The site on this target poses a mixed problem. Its middle is greasy and aromatic, with Y34, L121, V125, I136, Y137, F139, Y140, F141, L171 and L175 lying close together, while its rim is charged: acidic at D28, E117, D118, E143 and E178, basic at K40, K168 and K172. A binder has to offer nonpolar surface to the middle and suitable charge or polarity to the rim, all from one small fold.

The target is an RNA polymerase sigma subunit from Bacillales, a protein of the family that directs the polymerase to promoters; the sequence used may be only one domain of it. The binder was a 75-residue helical miniprotein. Every structure and every outcome described here was calculated by computer, and none was measured in a laboratory.

Target sequence: MEEILSENNVIDNEDRLIDELMMNYGQDILQLVYSYVNNKAIAEDVTQEIFIKCYRKLHTFNRKSKIKTWLWRIAINQCKDYLKKWYSKNVYPSDIDFTQYETKDKSVESVIIQQDEDAQLTSAVMKLPVKYREVIYLFYFEEMPINELAHVIGVNPNTVKTRLRRAKTLLKESLGGE

Starting binder sequence: MSIFERLIEKLPEPVREILKKIKERVKNNPEKLRKFIREALREVRKAIKENGIDDDDDLSNRIFLAFFYVIIENI

Modelled complex:
């Protein structure tokens, strides 16, 4: 967490800081991105874009906040920008709002489910809308406090609490073995 | 066979054992759910790297779903 700053290295400071961020957080960012895009190749590309964007924005970093929190905010915004671009180019996929498409259980998709049960089980969490998936990931997987979570995703803390409650309900419905 | 057991059945042995362990740890100390999930996720990432396991989309999705299942059962 301590940054290496010296007058002799002011010009090189940004290069060293970005290298340090990649070494320390690269795998964590990749995991975070994967929770949004659910595709390894896309997650690697978006992760690379995140660190390129961090390098370009490093001069704007206000050192009054934690560098990790700043990085996560950039990463999350990049993930959401990627998803918005994908949706505007394509027919809306199921991960924008899974609740709108749950009524199609009796279709050809039901036959496909029988042929690839493992893929259907694996994809169940990806049916959860992104706004719910992200709060579960950040809160439970990363142990992020509610106020920091609200800051990195750009909502107020009460919205985070509401989304966590709704996400739990939707996950129980999606994964319910009861 | 429970949904959790089906989710982890096809996972590589090192990963499957971590998920079995976290399910029991959380069951025994549910107030530490968030801490145990984060620790287990780090252990899984380490196991995948150390064992040269191919971390394709199917594996990653199964792992996340198994963790979500543990979360749901304990909240």
């Amino acid at each position: 967490m301590e940054e290496i700053l010296s007058e002799n290295n002011v010009i090189d400071n940004e290069d060293r800081l970005i290298d340090e961020l990649m070494m320390n957080y690269g795998q964590d960012i990749l995991q975070l991105v994967y929770s949004y895009v659910n595709n390894k190749a896309i997650a690697e590309d978006v992760t690379q874009e995140i660190f390129i964007k961090c390098y370009r924005k490093l001069h704007t970093f206000n050192r009054k906040s934690k560098i990790k929190t700043w990085l996560w905010r950039i990463a999350i915004n990049q993930c959401k920008d990627y998803l918005k671009k994908w949706y505007s180019k394509n027919v809306y996929p199921s991960d924008i709002d899974f609740t709108q498409y749950e009524t199609k259980d009796k279709s050809v998709e039901s036959v496909i489910i029988q042929q690839d049960e493992d893929a259907q089980l694996t994809s169940a969490v990806m049916k959860l809308p992104v706004k719910y998936r992200e709060v579960i990931y950040l809160f439970y997987f990363e142990e992020m406090p509610i106020n920091e979570l609200a800051h990195v995703i750009g909502v107020n803390p009460n919205t985070v609490k509401t989304r966590l409650r709704r996400a739990k309900t939707l996950l129980k419905e999606s994964l319910g073995g009861e | 066979m429970s949904i959790f057991e089906r989710l982890i059945e096809k996972l590589p042995e090192p990963v499957r054992e971590i998920l079995k362990k976290i399910k029991e740890r959380v069951k025994n100390n549910p107030e530490k759910l968030r801490k145990f999930i984060r620790e287990a996720l780090r252990e899984v990432r380490k196991a995948i790297k150390e064992n040269g396991i191919d971390d394709d989309d199917d594996l990653s999705n199964r792992i996340f779903l198994a963790f979500f299942y543990v979360i749901i059962e304990n909240i």

The starting binder had no pose that could be trusted, so its contacts could not be read. Each round made one or more changes to the working design, meaning the best one so far, and was compared with it.

Round 1 paired N to L at position 61 with I to T at position 72, both in the binder's helix 4. What N61 and I72 touched was unknown, for want of a reliable pose. The pair came out behind in the prediction, and the working design stayed as it was. L61 and T72 had no dependable placement either, so the contacts could not explain the result.

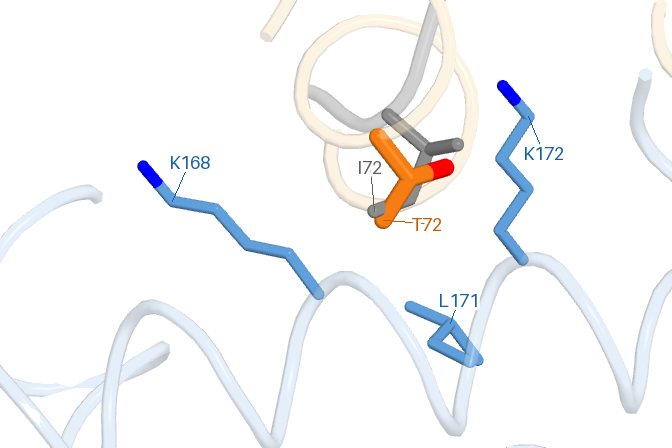
Binder change I to T at position 72, near target residues K168, L171 and K172; the old side chain is gray, the new one orange and the target's residues blue. Here and below, any dashes link polar atoms that lie close in one sampled model; the discussion ignores those that don't recur across predictions.

Round 2 also worked in helix 4, with L to K at position 65 and I to Y at position 72. The old residues again had no contacts that could be relied on. The modelled interface deteriorated, and neither change was kept. The new pose was no more trustworthy, which left open whether the added charge at 65, the larger ring at 72 or both were to blame.

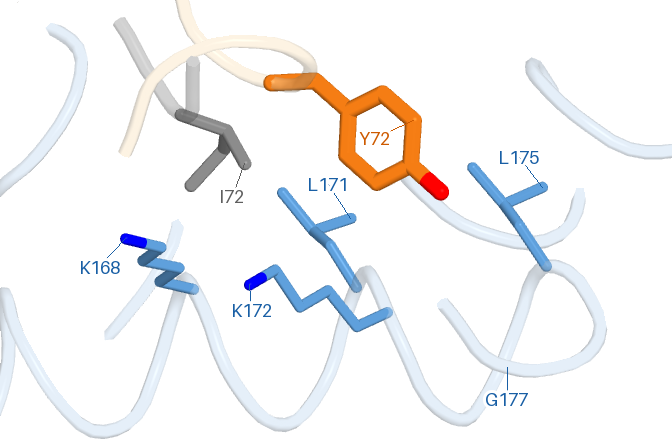
Binder change I to Y at position 72, with target residues K168, L171, K172, L175 and G177.

Round 3 moved to helix 3, where I became L at position 37 and R became D at position 38. No firm contacts were known for I37 or R38. Together the changes were predicted to impair binding, so the working design was unchanged. L37 and D38 could not be placed with confidence. The D reversed the charge at 38, which may have suited the acidic part of the rim poorly, but the pair did not isolate that effect.

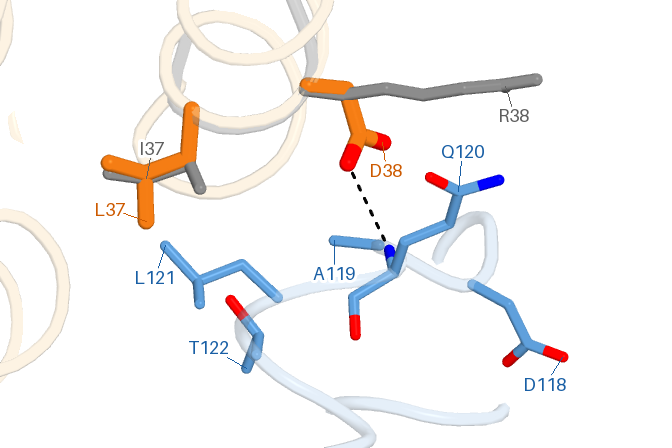
Binder changes R to D at position 38 and I to L at position 37, with the old binder laid onto the new pose and target residues D118, A119, Q120, L121 and T122 drawn.

Round 4 tried R to D at position 38 again, this time with F to H at position 67 in helix 4. The contacts of R38 and F67 were still unknown. This combination, too, came out behind, and it was dropped. With no reliable pose for D38 or H67, the loss could not be assigned to either one.

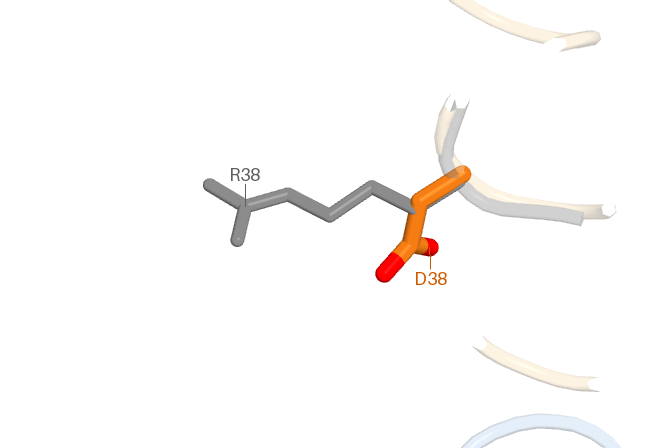
Binder change R to D at position 38, with the old binder laid onto the new pose; no target residue was close enough to be drawn.

Round 5 made a single change, S to M at position 60 in helix 4. S60 had no contact that could be read with confidence. The modelled interface improved, and M60 entered the working design. The new side chain rested against the target's Y34. A long, nonpolar side chain probably suited that aromatic surface better than a small polar one.

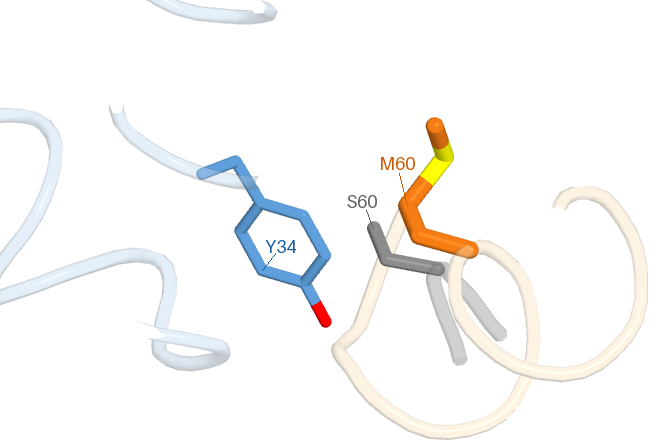
Binder change S to M at position 60, beside target residue Y34.

Round 6 altered two neighbors at the start of helix 4: D to V at position 57 and D to E at position 58. D57 had hydrogen-bonded to Y34 through both its backbone and its side chain, bonded through its side chain to the backbone of K40, and lain against N39. D58 only grazed T122. The pair came out ahead in the prediction and was carried forward. V57 now sat against L30, Q31, Y34 and K40, and E58 against Y34. The whole pose shifted as well: I3 reached L175, R6 reached E117 and M60 reached Q31, while K35, L41 and R45 lost contacts with E143, Q31 and D28. Nonpolar V57 may have made better use of L30 and Y34, though the shift and the paired change prevent a clear assignment.

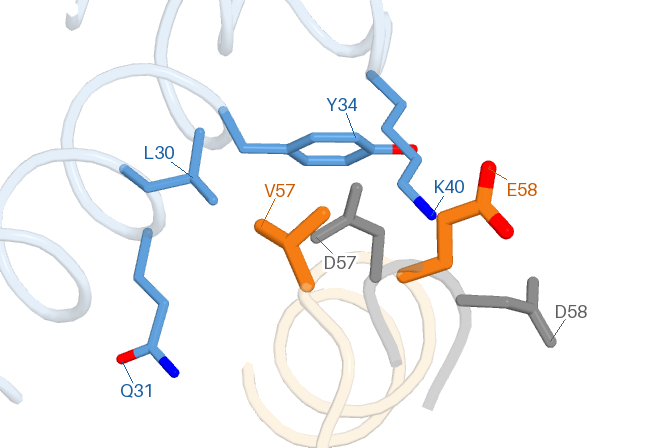
Binder changes D to V at position 57 and D to E at position 58, with the old binder laid onto the new pose and target residues L30, Q31, Y34 and K40 drawn.

Round 7 turned to the far end of the binder, with I to V at position 72 in helix 4 and I to Q at position 75, the last residue. I72 had lain against I136, A167, K168 and L171, and I75 against L164. Binding was predicted to improve, and both changes were kept. V72 now met L171 and K172, while Q75 met K168 and K172. Elsewhere, R42 formed a salt bridge with E143 and I71 moved from I136 to K168, but I3 lost L175. A polar Q probably fitted the lysine-rich edge better than I did, although the two changes were not separated.

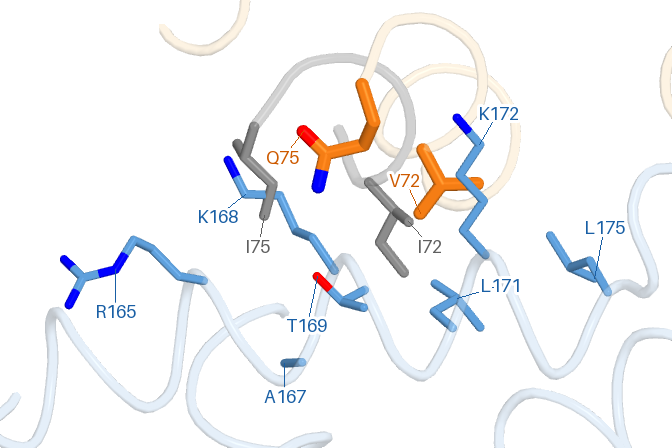
Binder changes I to V at position 72 and I to Q at position 75, with target residues R165, A167, K168, T169, L171, K172 and L175.

Round 8 replaced L with W at position 33 in helix 3. L33 had packed against the target's Y140. The modelled interface deteriorated sharply, and L33 was retained. W33 still met Y140, but R34 lost its hydrogen bond to the backbone of M144 and I37 lost its contact with Y140. The much larger side chain may have pushed its neighbors out of place.

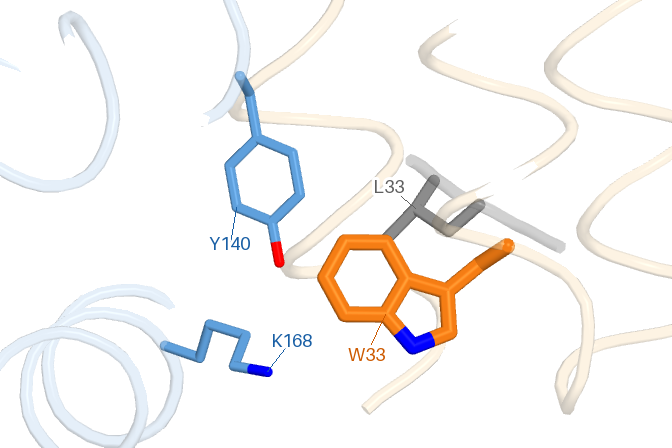
Binder change L to W at position 33, with target residues Y140 and K168.

Round 9 combined I to R at position 3 in helix 1 with Y to I at position 69 in helix 4. I3 had made only slight contact with L121, and Y69 had no lasting contact with the target. The new version came out ahead, so both changes joined the working design. R3 lay along E117, L121 and L175 and hydrogen-bonded to the backbone of L175, while I69 lightly touched L121 and L175. Q75 also gained a hydrogen bond to the backbone of K168. The positive charge of R3 near E117 likely helped, but I69 may have contributed too.

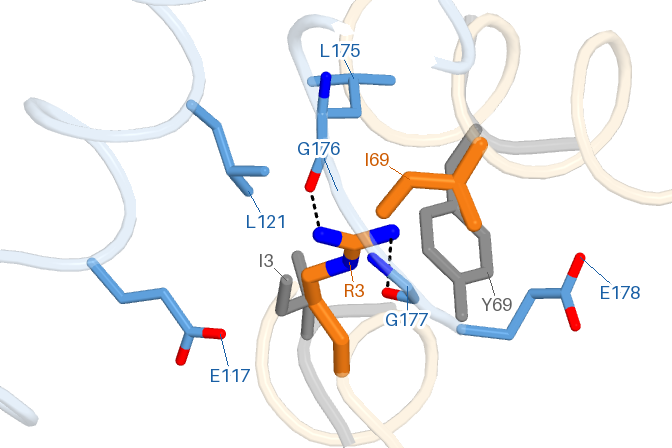
Binder changes I to R at position 3 and Y to I at position 69, with target residues E117, L121, L175, G176, G177 and E178.

Round 10 joined L to F at position 7 in helix 1 with L to P at position 33 in helix 3. L7 had packed against L121, and L33 against Y140. The pair was predicted to impair binding severely and was not kept. F7 held L121 and added D118, but P33 scarcely met Y140. Contacts from L65, V72 and Q75 were also rearranged. Proline disrupts helices, so P33 was a likely cause, though F7 was not tested alone.

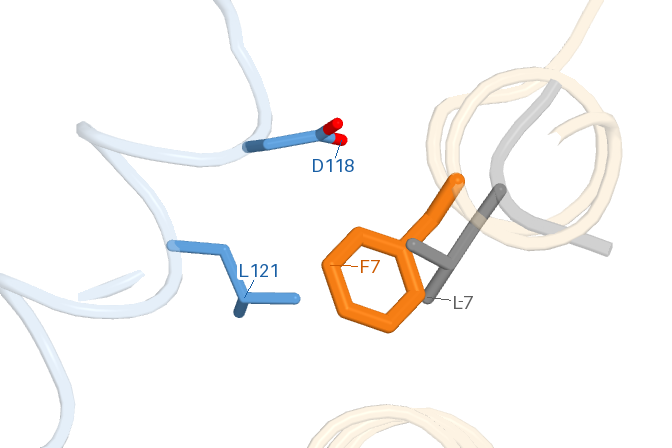
Binder change L to F at position 7, with target residues D118 and L121.

Round 11 changed F to V at position 67 in helix 4. F67 had packed against the target's F141. The modelled interface came out worse, and F67 stayed. V67 still met F141, but I37 lost its contact with that residue, and the backbone of V57 lost a hydrogen bond to Q31. The smaller side chain, without an aromatic ring, probably covered F141 less well.

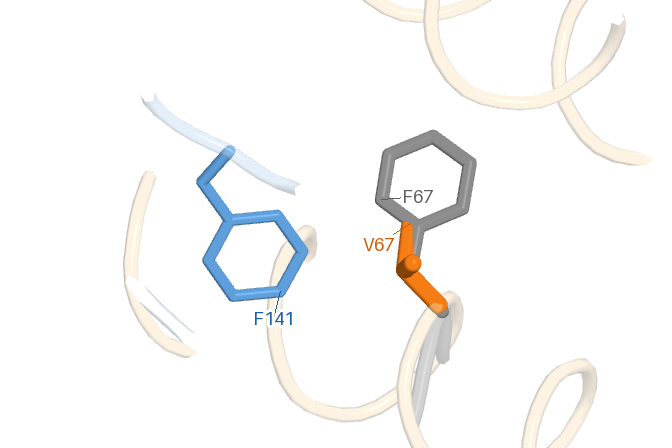
Binder change F to V at position 67, beside target residue F141.

Round 12 made four changes at once: I to V at position 8 in helix 1, K to E at position 35 in helix 3, D to K at position 54 in the loop before helix 4, and L to Q at position 59 in helix 4. None of the old residues had a steady contact with the target. The set came out ahead in the prediction, and all four were carried forward. V8, E35 and Q59 still had no lasting target contact, K54 sat near the like-charged K40, and R3 lost its contact with L121. The contacts did not explain the gain, nor did they show which change mattered.

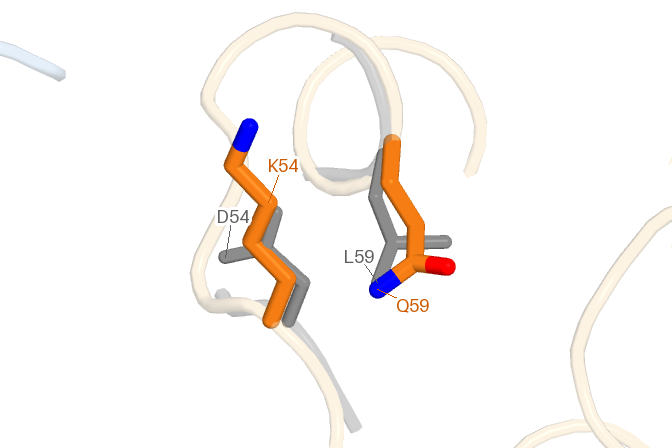
Binder changes D to K at position 54 and L to Q at position 59; no target residue was close enough to be drawn.

Round 13 tested D to N at position 55 in the same loop, together with Q to E at position 75. D55 had packed against Q27 and hydrogen-bonded to it through its backbone. Q75 had lain against K168 and K172, with a side-chain hydrogen bond to the backbone of K168. The prediction was about level, and the working design was left alone. N55 kept only its packing on Q27, and E75 only its contact with K172. D56 lost a salt bridge with K40, while R38 gained a hydrogen bond to the backbone of F139. These gains and losses may roughly have balanced.

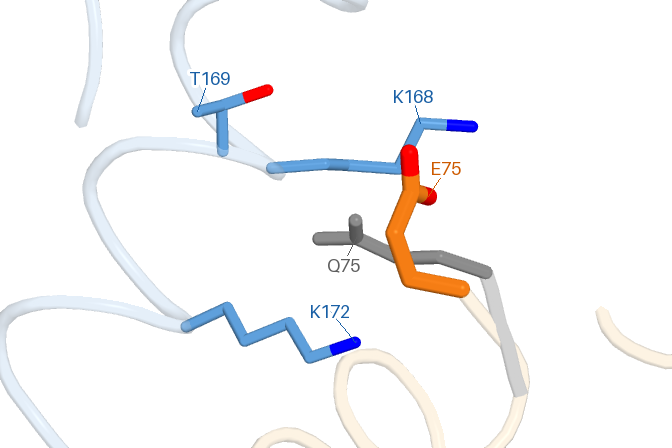
Binder change Q to E at position 75, with target residues K168, T169 and K172.

Round 14 returned to F to V at position 67, now with V to M at position 70, also in helix 4. F67 had packed against F141, whereas V70 had no steady target contact. Binding was predicted to weaken, and neither change was kept. V67 no longer held F141, and M70 found no lasting contact. I37 also lost F141 and V57 its backbone bond to Q31, although R45 gained a hydrogen bond to the backbone of F141. The loss of aromatic surface at 67 was again a plausible reason, while any effect of M70 remained unknown.

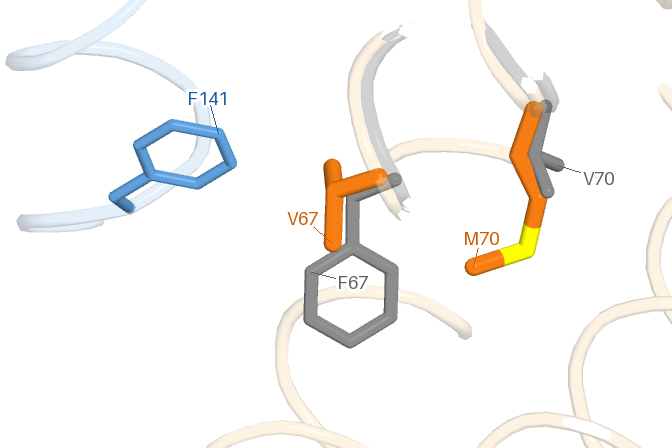
Binder changes F to V at position 67 and V to M at position 70, with target residue F141.

Round 15 cut L back to A at position 65 in helix 4. L65 had packed against L121. The modelled interface deteriorated by a large margin, and L65 was kept. A65 still touched L121, but its much smaller side chain probably offered too little nonpolar surface there.

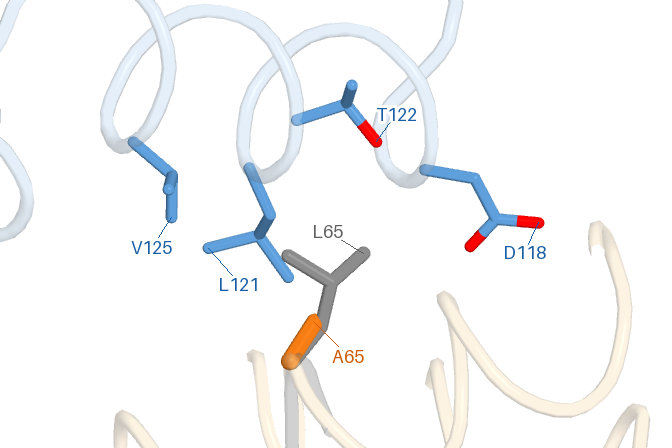
Binder change L to A at position 65, with target residues D118, L121, T122 and V125.

Round 16 put E in place of L at the same position, 65. L65 was again the residue resting on L121. This version also came out behind, leaving the working design as it stood. E65 lay against T122 and V125 instead. R3 gained a salt bridge with E178 and E58 a contact with Y34, but R34 lost Y140, R42 lost its salt bridge with E143 and N61 lost a hydrogen bond to T122. A charged side chain was probably a poor match for this largely nonpolar spot.

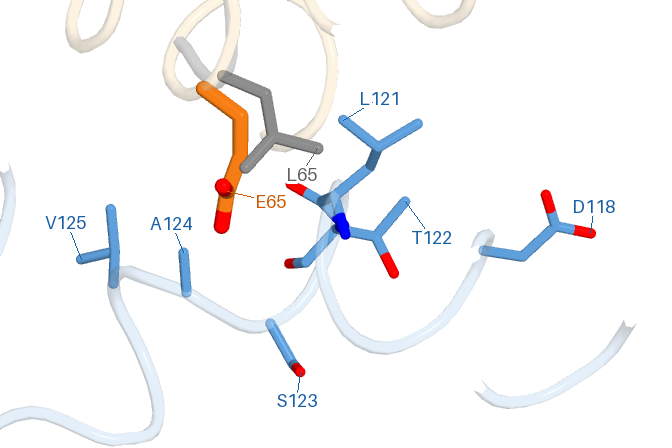
Binder change L to E at position 65, with target residues D118, L121, T122, S123, A124 and V125.

The best design overall was therefore the one from round 12. It was predicted to be far better than the starting binder, and its modelled interface was a confident one.

Final binder sequence: MSRFERLVEKLPEPVREILKKIKERVKNNPEKLREFIREALREVRKAIKENGIKDDVEQMNRIFLAFFIVIVENQ

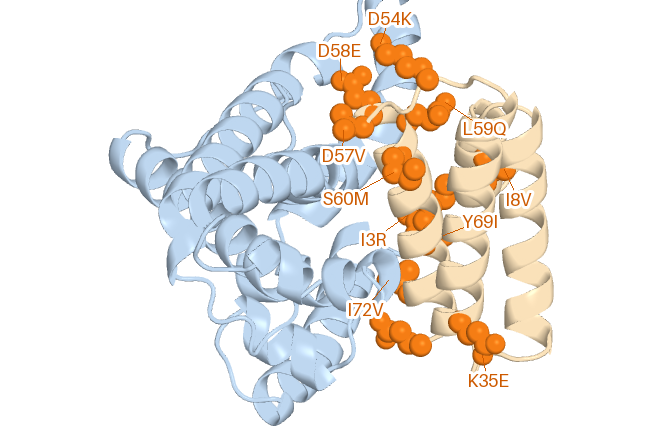
The whole final complex, with the target pale blue, the binder pale orange and the side chains that differ from the starting design shown as orange spheres.

Taken together, the predictions favored a nonpolar core from helices 3 and 4. Position 65 called for a side chain both sizeable and nonpolar: A and E each fell short alone, and K did so alongside another change. Position 67 favored F, which covered F141; V was worse alone and in a pair, and H was worse in a pair. At position 33, L suited Y140, while W was much worse and P, tested with F7, was too. M at position 60 was supported on its own beside Y34. V at 57 and V at 72 came with gains, but only in company.

Around the rim, the predictions favored matching the target's charge. In the final model R6 paired with E117, K10 and R62 with D118, and R38 and R42 with E143. Only position 38 among these was tested, and D there did worse in both of its pairs. R at position 3, which bonded to the backbone near L175, and Q at position 75, beside K168 and K172, both arrived in favorable pairs, so their separate worth is unproven. For this target, the modelled results advise against shrinking or charging position 65, giving up the ring at 67, placing bulk or proline at 33, or putting an acid at 38.